The target is a DUF4286 family protein from Chloroflexota.

Target sequence: MAVFYGVMVEVDPKEETAWNEWHTRQHIPKVLALPGFVRATKYRLDTANGDWRQYLTTYELVSREALDAYLQGEAVTRLRADHYHHFGHCTRQSRMILTPTVVVDKPIG

Starting nanobody, numbered sequentially along the chain: EVQLVESGGGVVQPGGSLRLSCVASRIDISLREMAWYRQTPGNQRDWLATIDSSNTKIYADSVKGRFTVSRDNAKNTVYLQMNSLRPEDTALYYCRDLSTTYWGQGTLVTVSS

Structure prediction before any mutation:
């Protein structure tokens, strides 16, 4: 099964529109251009508590080895610095690695 | 609640050096991504450097090669070593736990002849 790299971002509502435009149109494409990345999905957390808006971006990678190469390489450093530079003052971040273990489908009838 | 206390600011000549300290309480910095920012009047805070829990260090281009971030986990303290200081480095300097929205009072650095 593929592995997923998740990045949770909380953003000040005053900067939310600008952050989303930059993040979606510039940042995510730079990440996806790297080896081993397949797709990104960004979710808004509609039920989260707190004043700041929360978004989860999941990146699908072809393998755990590809993810480890990204996390140990120079590209992750440049991409994080880019985010800190443009929006670090109005965001906070956390990160996770997700491995699907099982898919359970709704039984048919 | 997290508390971060910055210190070590002062007046220094161009080309000089200072070491800033950030003492943390109510968090364990060994598990955190910690950063330094600075602010001049009328401007937003500018990111300078980050150190993560794996001791990976990242710098803004404006300070790369001149500033070094480090930490002492036993003292729960983050440091910013500032070398080759310039007048444009004059600012109020803050440390921050990147997983929070907390901002302390900062420590003032003045670089003037």

All structures and changes in binding described here are computed predictions, not measurements.

With p.Ile58Thr + p.Ser99Thr + p.Thr100Ser, predicted binding is reduced. In the starting binder, CDR2 Ile58 rests on the target's helical Thr77 and Ala81, while in CDR3 the Ser99 backbone hydrogen-bonds to target Arg92 and Thr100 grazes it. A smaller, more polar residue at 58 may weaken the packing, but the variant cannot be placed reliably. The starting design remains the current lead.

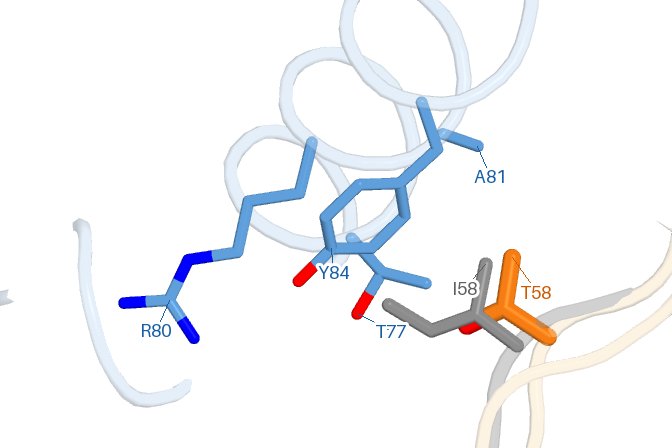
Binder p.Ile58Thr beside target Thr77, Arg80, Ala81 and Tyr84, with the old side chain gray, the new one orange and target residues blue. In every panel, a dashed line is a polar contact in that particular model; only those that persist from model to model count as bonds in the text.

The variant p.Asp52Ser + p.Thr100Ser is predicted to be deleterious and is not retained. Binder Asp52, in CDR2, only brushes target Arg80, as Thr100 does Arg92. Losing a negative charge near an arginine could matter, although no dependable model of the complex emerges to show this.

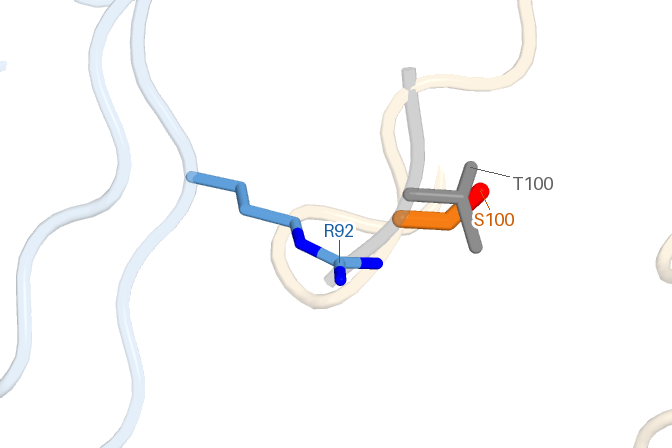
Binder p.Thr100Ser near target Arg92.

For p.Thr50Leu + p.Arg96Ser + p.Ser99Gln, the predicted effect is negative, leaving the lead unchanged. Binder Thr50 in CDR2 lies against target Tyr84, and Arg96 in CDR3 hydrogen-bonds to the backbone of target Gly88 and Thr91. Serine is probably too short to make those bonds, but the binding mode is uncertain and the replacements cannot be judged separately.

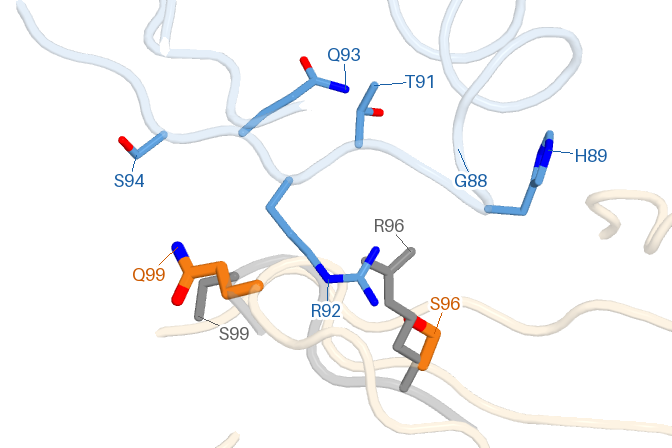
Binder p.Arg96Ser + p.Ser99Gln with target Gly88, His89 and Thr91 to Ser94.

The CDR3 variant p.Leu98Gln + p.Ser99Gln + p.Thr101Trp greatly improves predicted binding and becomes the current lead. Binder Thr101 packs only against target Trp52, whereas the broad tryptophan ring also covers Glu10, Cys90, Thr91 and Arg92. Gln99 preserves the backbone bond to target Arg92, and Gln98 trades leucine's packing on target Tyr84 for light contact with Tyr84, Arg92 and Gln93. The added surface may help, but no replacement can be credited individually.

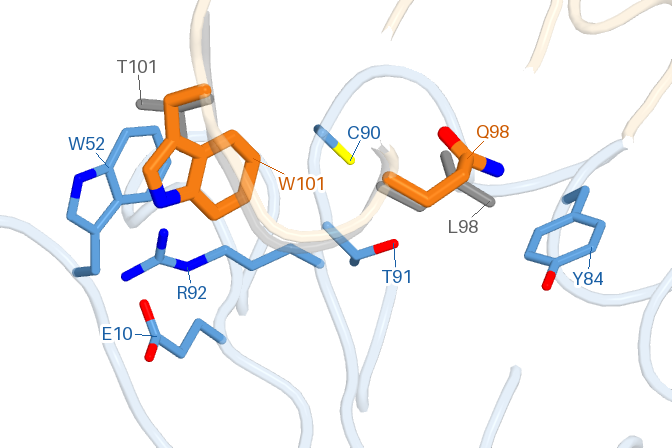
Binder p.Thr101Trp + p.Leu98Gln with target Glu10, Trp52, Tyr84 and Cys90 to Arg92.

On this background, p.Arg96Pro is predicted to be strongly deleterious and is discarded. Proline has no hydrogen-bond donor to offer the backbone of target Gly88 and Thr91, and it makes no lasting contact. Binder Trp101 also shifts from target Glu10 to His89. The lost bonds are the likely cause, perhaps compounded by proline's constraint on the binder backbone.

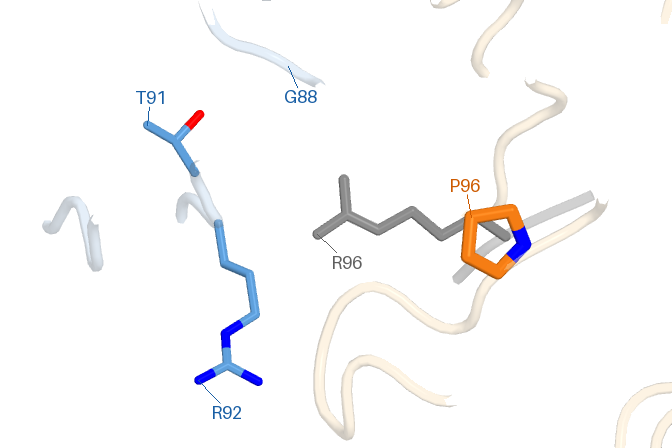
Binder p.Arg96Pro facing target Gly88, Thr91 and Arg92.

The pair p.Thr100Ser + p.Trp101Ser leaves predicted binding essentially unchanged, so the lead stands. Binder Ser101 covers less surface than tryptophan but still meets target Trp52 and Arg92, hydrogen-bonding to the latter, while position 100 remains marginal. Binder Gln99 loses its bond to Arg92, Gln98 pairs backbone to backbone with target Gln93, and CDR1 Glu33 settles against target Tyr84. These gains may offset the losses, suggesting that a large ring at 101 is dispensable.

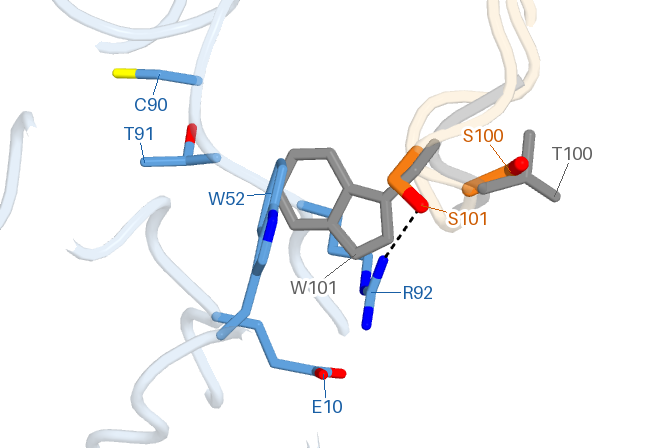
Binder p.Trp101Ser + p.Thr100Ser with target Glu10, Trp52 and Cys90 to Arg92.

Combining p.Glu33Gln + p.Thr50Leu + p.Trp101Arg has a large negative predicted effect, and the variant is dropped. In the lead, binder Glu33 hydrogen-bonds to target Tyr84 and forms a salt bridge with Arg95. Glutamine lacks the charge for that bridge, and arginine at 101 could repel target Arg92. Both are plausible on such a basic surface, but the variant has no trustworthy pose.

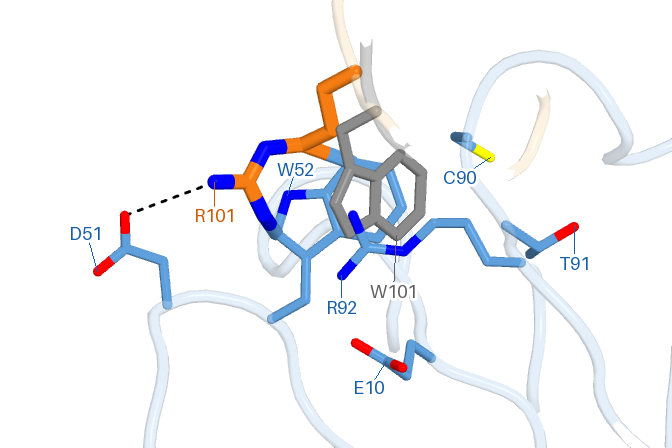
Binder p.Trp101Arg with target Glu10, Asp51, Trp52 and Cys90 to Arg92.

With p.Arg96Tyr, predicted binding is sharply reduced and the lead is kept. Tyrosine merely skims target Gly88 and Thr91, where arginine donates hydrogen bonds. Binder Gln98 gains a bond to the Gly88 backbone and packing on target Tyr84, and framework Tyr37 reaches target His89, yet these do not compensate. Bulk alone appears to be no substitute for the guanidinium group.

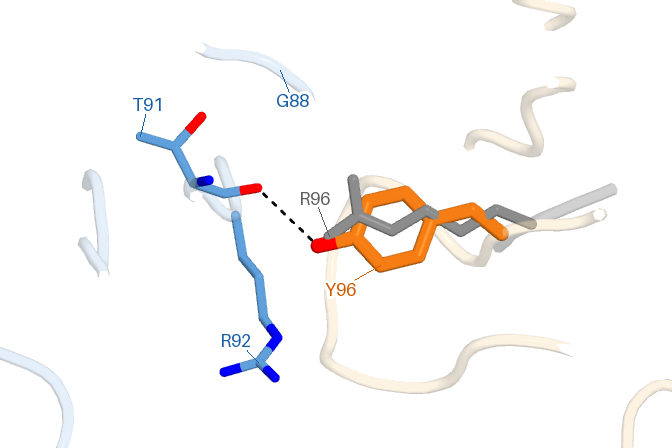
Binder p.Arg96Tyr beside target Gly88, Thr91 and Arg92.

The predicted effect of p.Arg96Asn is strongly negative, and it is rejected. Asparagine can donate hydrogen bonds but is neutral and much shorter than arginine, so it may fall short of the backbone of target Gly88 and Thr91. The complex is too poorly defined to confirm this.

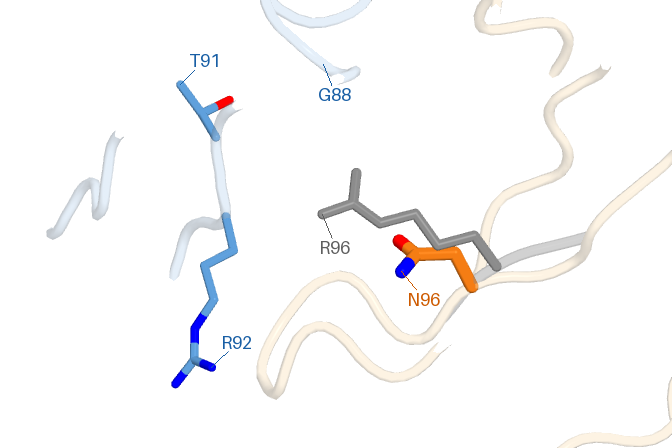
Binder p.Arg96Asn with target Gly88, Thr91 and Arg92.

The variant p.Arg96Tyr + p.Thr100His is predicted to be highly deleterious and is not carried forward. Here binder Tyr96 hydrogen-bonds to the backbone of target His89 instead of Gly88 and Thr91. Binder His100 is as peripheral to target Arg92 as threonine, Tyr37 gains target His89, and Trp101 leaves target Cys90. A bond to the neighboring backbone apparently cannot replace arginine's arrangement.

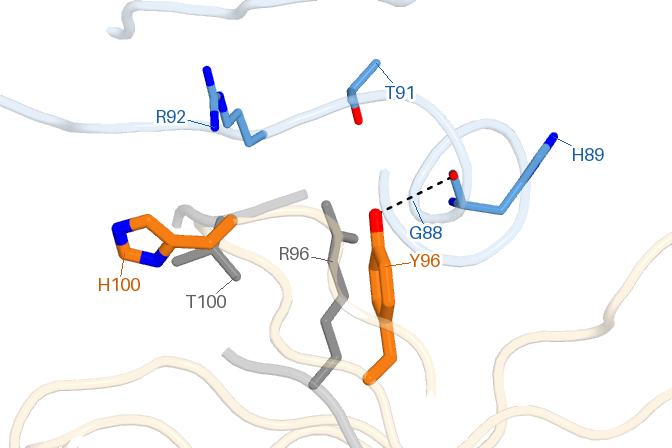
Binder p.Arg96Tyr + p.Thr100His with target Gly88, His89, Thr91 and Arg92.

For p.Thr100Ser + p.Trp101Glu, predicted binding is improved, making this the current lead. Binder Glu101 gives up tryptophan's packing for a salt bridge with target Arg92, which Ser100 hardly contacts. Binder Tyr37 and Gln98 gain packing on target His89 and Tyr84 respectively, although Gln99 loses its backbone bond and Arg96 comes close to the like-charged Arg92. The earlier neutral variant differs only in having serine at 101, which points to glutamate as the source of the gain, probably through charge complementarity.

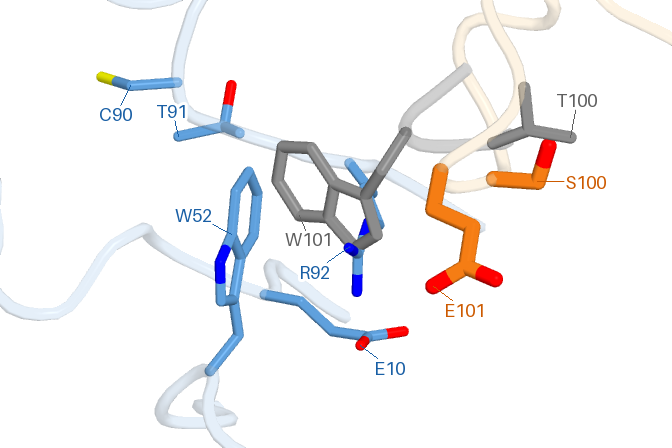
Binder p.Trp101Glu + p.Thr100Ser with target Glu10, Trp52 and Cys90 to Arg92.

Introducing p.Thr50Gln + p.Arg96Trp + p.Gln98Asp greatly reduces predicted binding, and the lead is retained. In that lead, binder Gln98 is well connected: it lies on target Tyr84 and hydrogen-bonds to the Gly88 and Thr91 backbone and to Gln93. Aspartate's carboxylate cannot donate bonds as an amide does, and Arg96 and Thr50 are altered too. No reliable structure is available to apportion the loss.

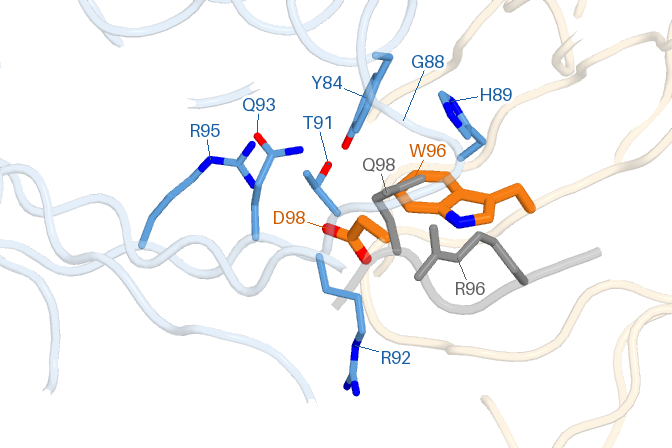
Binder p.Gln98Asp + p.Arg96Trp with target Tyr84, Gly88, His89, Thr91 to Gln93 and Arg95.

The predicted effect of p.Arg96Lys + p.Gln98Arg is severely negative, so neither replacement is kept. Both original residues bond to the backbone of target Gly88 and Thr91. Lysine preserves the charge at 96 but not arginine's planar array of donors, and Arg98 adds positive charge near target Arg92. Either could disrupt the network, though the binder's placement is unresolved.

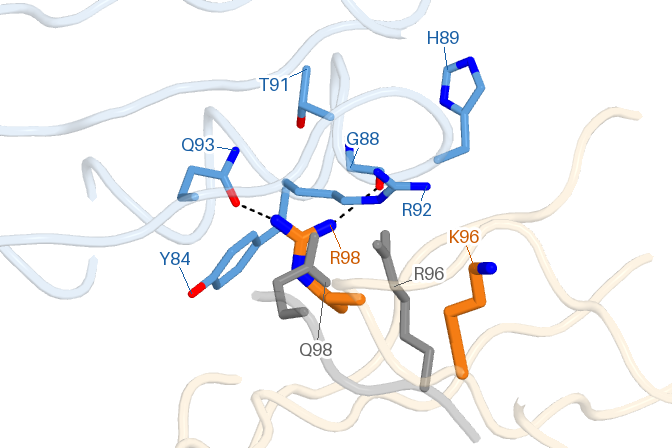
Binder p.Gln98Arg + p.Arg96Lys with target Tyr84, Gly88, His89 and Thr91 to Gln93.

The single replacement p.Gln99Gly is predicted to be beneficial and gives the new current lead. Binder Gln99 makes only glancing contact with target Arg92, Gln93 and Ser94, and glycine stays loosely beside Arg92 and Gln93. Elsewhere, binder Glu33 gains packing on target Tyr84. The local contacts explain little; glycine's backbone freedom may let CDR3 sit more comfortably.

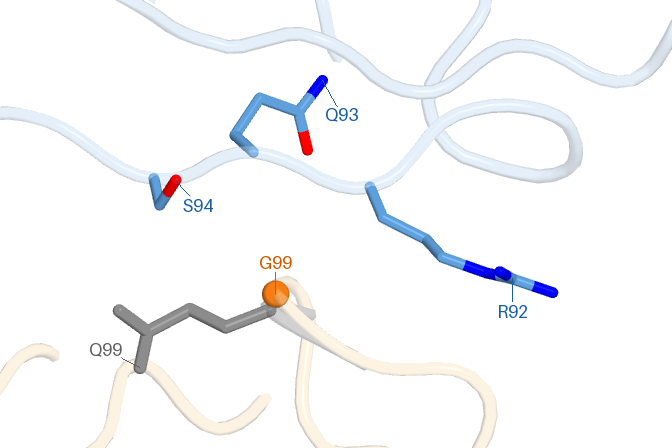
Binder p.Gln99Gly alongside target Arg92, Gln93 and Ser94.

With p.Asp52Glu + p.Gly99Thr, predicted binding is reduced and the variant is set aside. Binder Asp52 forms a salt bridge with target Arg80 in the current lead, and glutamate preserves it. Thr99, like glycine, scarcely meets target Arg92 and Gln93. Binder Glu101 recovers its bridge to Arg92, which has lapsed in the lead, but Glu33 loses its packing on target Tyr84. A branched residue at 99 may stiffen the loop, though the longer acid at 52 could also contribute.

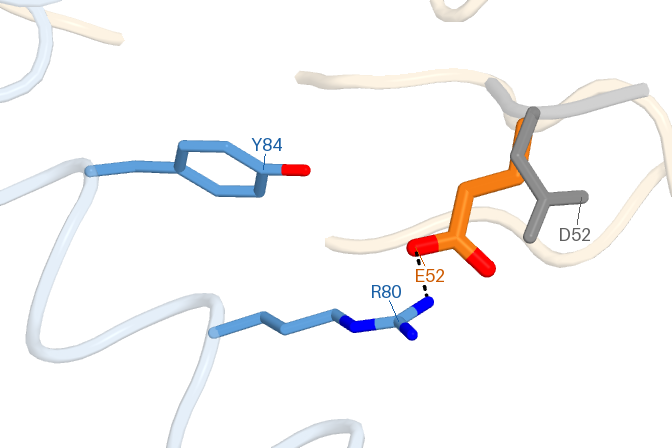
Binder p.Asp52Glu near target Arg80 and Tyr84.

The combination p.Thr50Leu + p.Ile58Asp + p.Glu101Gln is predicted to be strongly deleterious and is not adopted. Binder Asp58 abandons isoleucine's packing on target Thr77 and Arg80, keeping Ala81 and forming a salt bridge with Arg78. Leu50 spreads from target Tyr84 onto Arg80 and Ala81, while Gln101 hydrogen-bonds to target Glu10 and rests on Trp52 and Arg92. Target Arg80 switches its salt bridge from binder Asp52 to Glu33, which loses its packing on Tyr84. Despite the new contacts, the rearranged fit along the helix seems poorer.

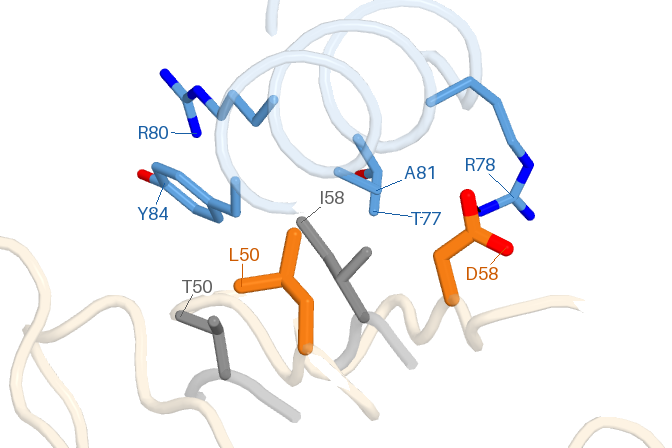
Binder p.Ile58Asp + p.Thr50Leu with target Thr77, Arg78, Arg80, Ala81 and Tyr84.

For p.Ile58Gly + p.Gly99Arg, predicted binding is much reduced, and the lead holds. Glycine at binder position 58 removes the side chain covering target Thr77, Arg80 and Ala81, while arginine at 99 brings bulk and like charge toward target Arg92. Either could be costly, but no convincing docked arrangement is found.

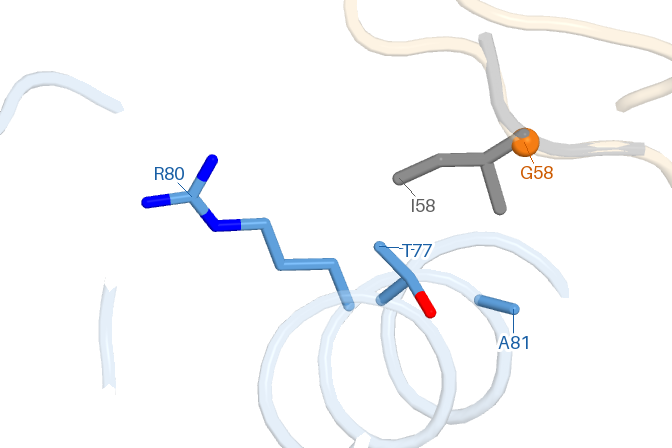
Binder p.Ile58Gly with target Thr77, Arg80 and Ala81, the variant laid onto the earlier design's pose.

The variant p.Ile58Val + p.Arg96Leu + p.Gly99Asn has a large negative predicted effect and is discarded. Binder Val58 keeps target Thr77 and Ala81 but no longer reaches Arg80, and nonpolar Leu96 has no stable partner. Asn99 lies against target Gln93 and bonds to its backbone, while binder Gln98 loses a hydrogen bond to that residue. The single replacements at 96 suggest that losing arginine could be enough to explain the result.

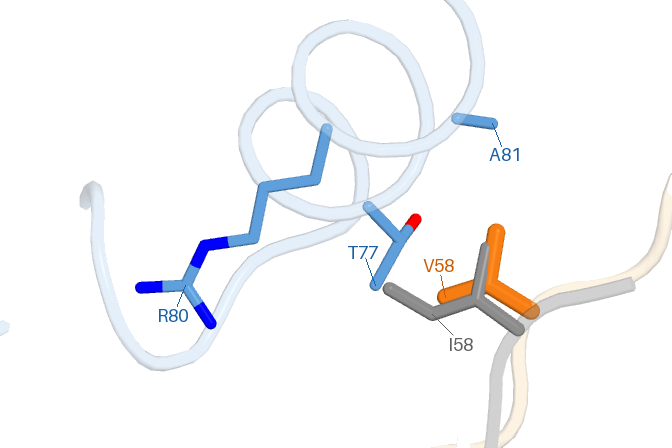
Binder p.Ile58Val against target Thr77, Arg80 and Ala81.

With p.Ser100Tyr + p.Glu101Asp, the predicted effect is strongly negative, so the lead is unchanged. Binder Tyr100, like serine, only grazes target Arg92. Asp101 packs against that arginine and forms a salt bridge with it, where the lead's glutamate makes only slight contact. These contacts do not explain the loss, and they show that an added salt bridge need not improve a design.

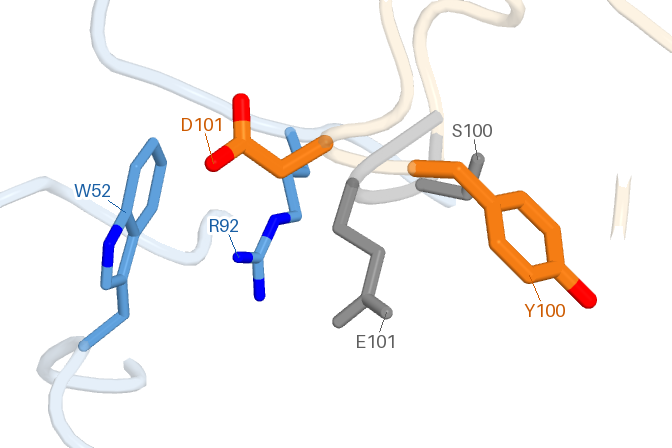
Binder p.Glu101Asp + p.Ser100Tyr near target Trp52 and Arg92.

The best design overall carries p.Leu98Gln + p.Ser99Gly + p.Thr100Ser + p.Thr101Glu relative to the start. Its predicted binding is greatly improved, and its interface is modelled with confidence.

Final sequence: EVQLVESGGGVVQPGGSLRLSCVASRIDISLREMAWYRQTPGNQRDWLATIDSSNTKIYADSVKGRFTVSRDNAKNTVYLQMNSLRPEDTALYYCRDQGSEYWGQGTLVTVSS

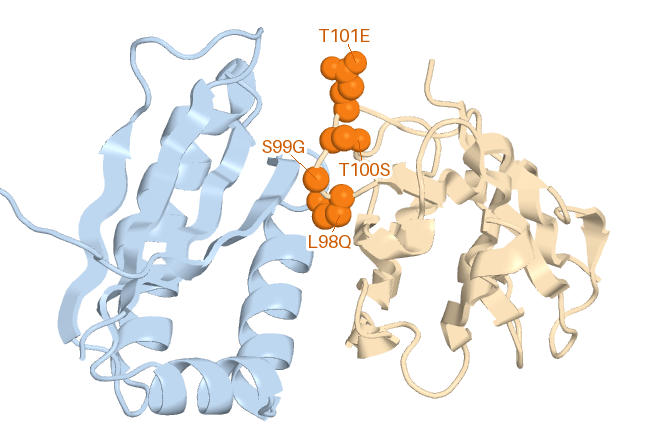
The whole final complex, with the target pale blue, the binder pale orange and side chains that differ from the start as orange spheres.

The predictions favor a binder that satisfies the target's backbone at Gly88 and Thr91 with long hydrogen-bond donors. Binder Arg96 has the clearest support, since proline, tyrosine and asparagine each greatly reduce predicted binding on their own. Gln98 shares that site and also engages target Tyr84 and Gln93. Framework Tyr37 and Gln44, never varied, hold the target's loop at Gly88 and His89.

Along the target helix, the favored design packs Trp47, Thr50 and hydrophobic Ile58 over Thr77, Arg80, Ala81 and Tyr84. Its acids meet target arginines: Asp52 pairs with Arg80, and Glu33 pairs with Arg95 while also bonding to Tyr84. Replacements at 33, 50, 52 and 58 are tested only in combination, so these preferences are less certain.

Beside target Arg92, the predictions favor glycine at binder position 99, a small residue at 100 and glutamate at 101, although glutamate's salt bridge does not persist in the final model. They argue against replacing Arg96 and, more tentatively, against shrinking Ile58, removing the binder's acidic groups or adding positive charge near target Arg92.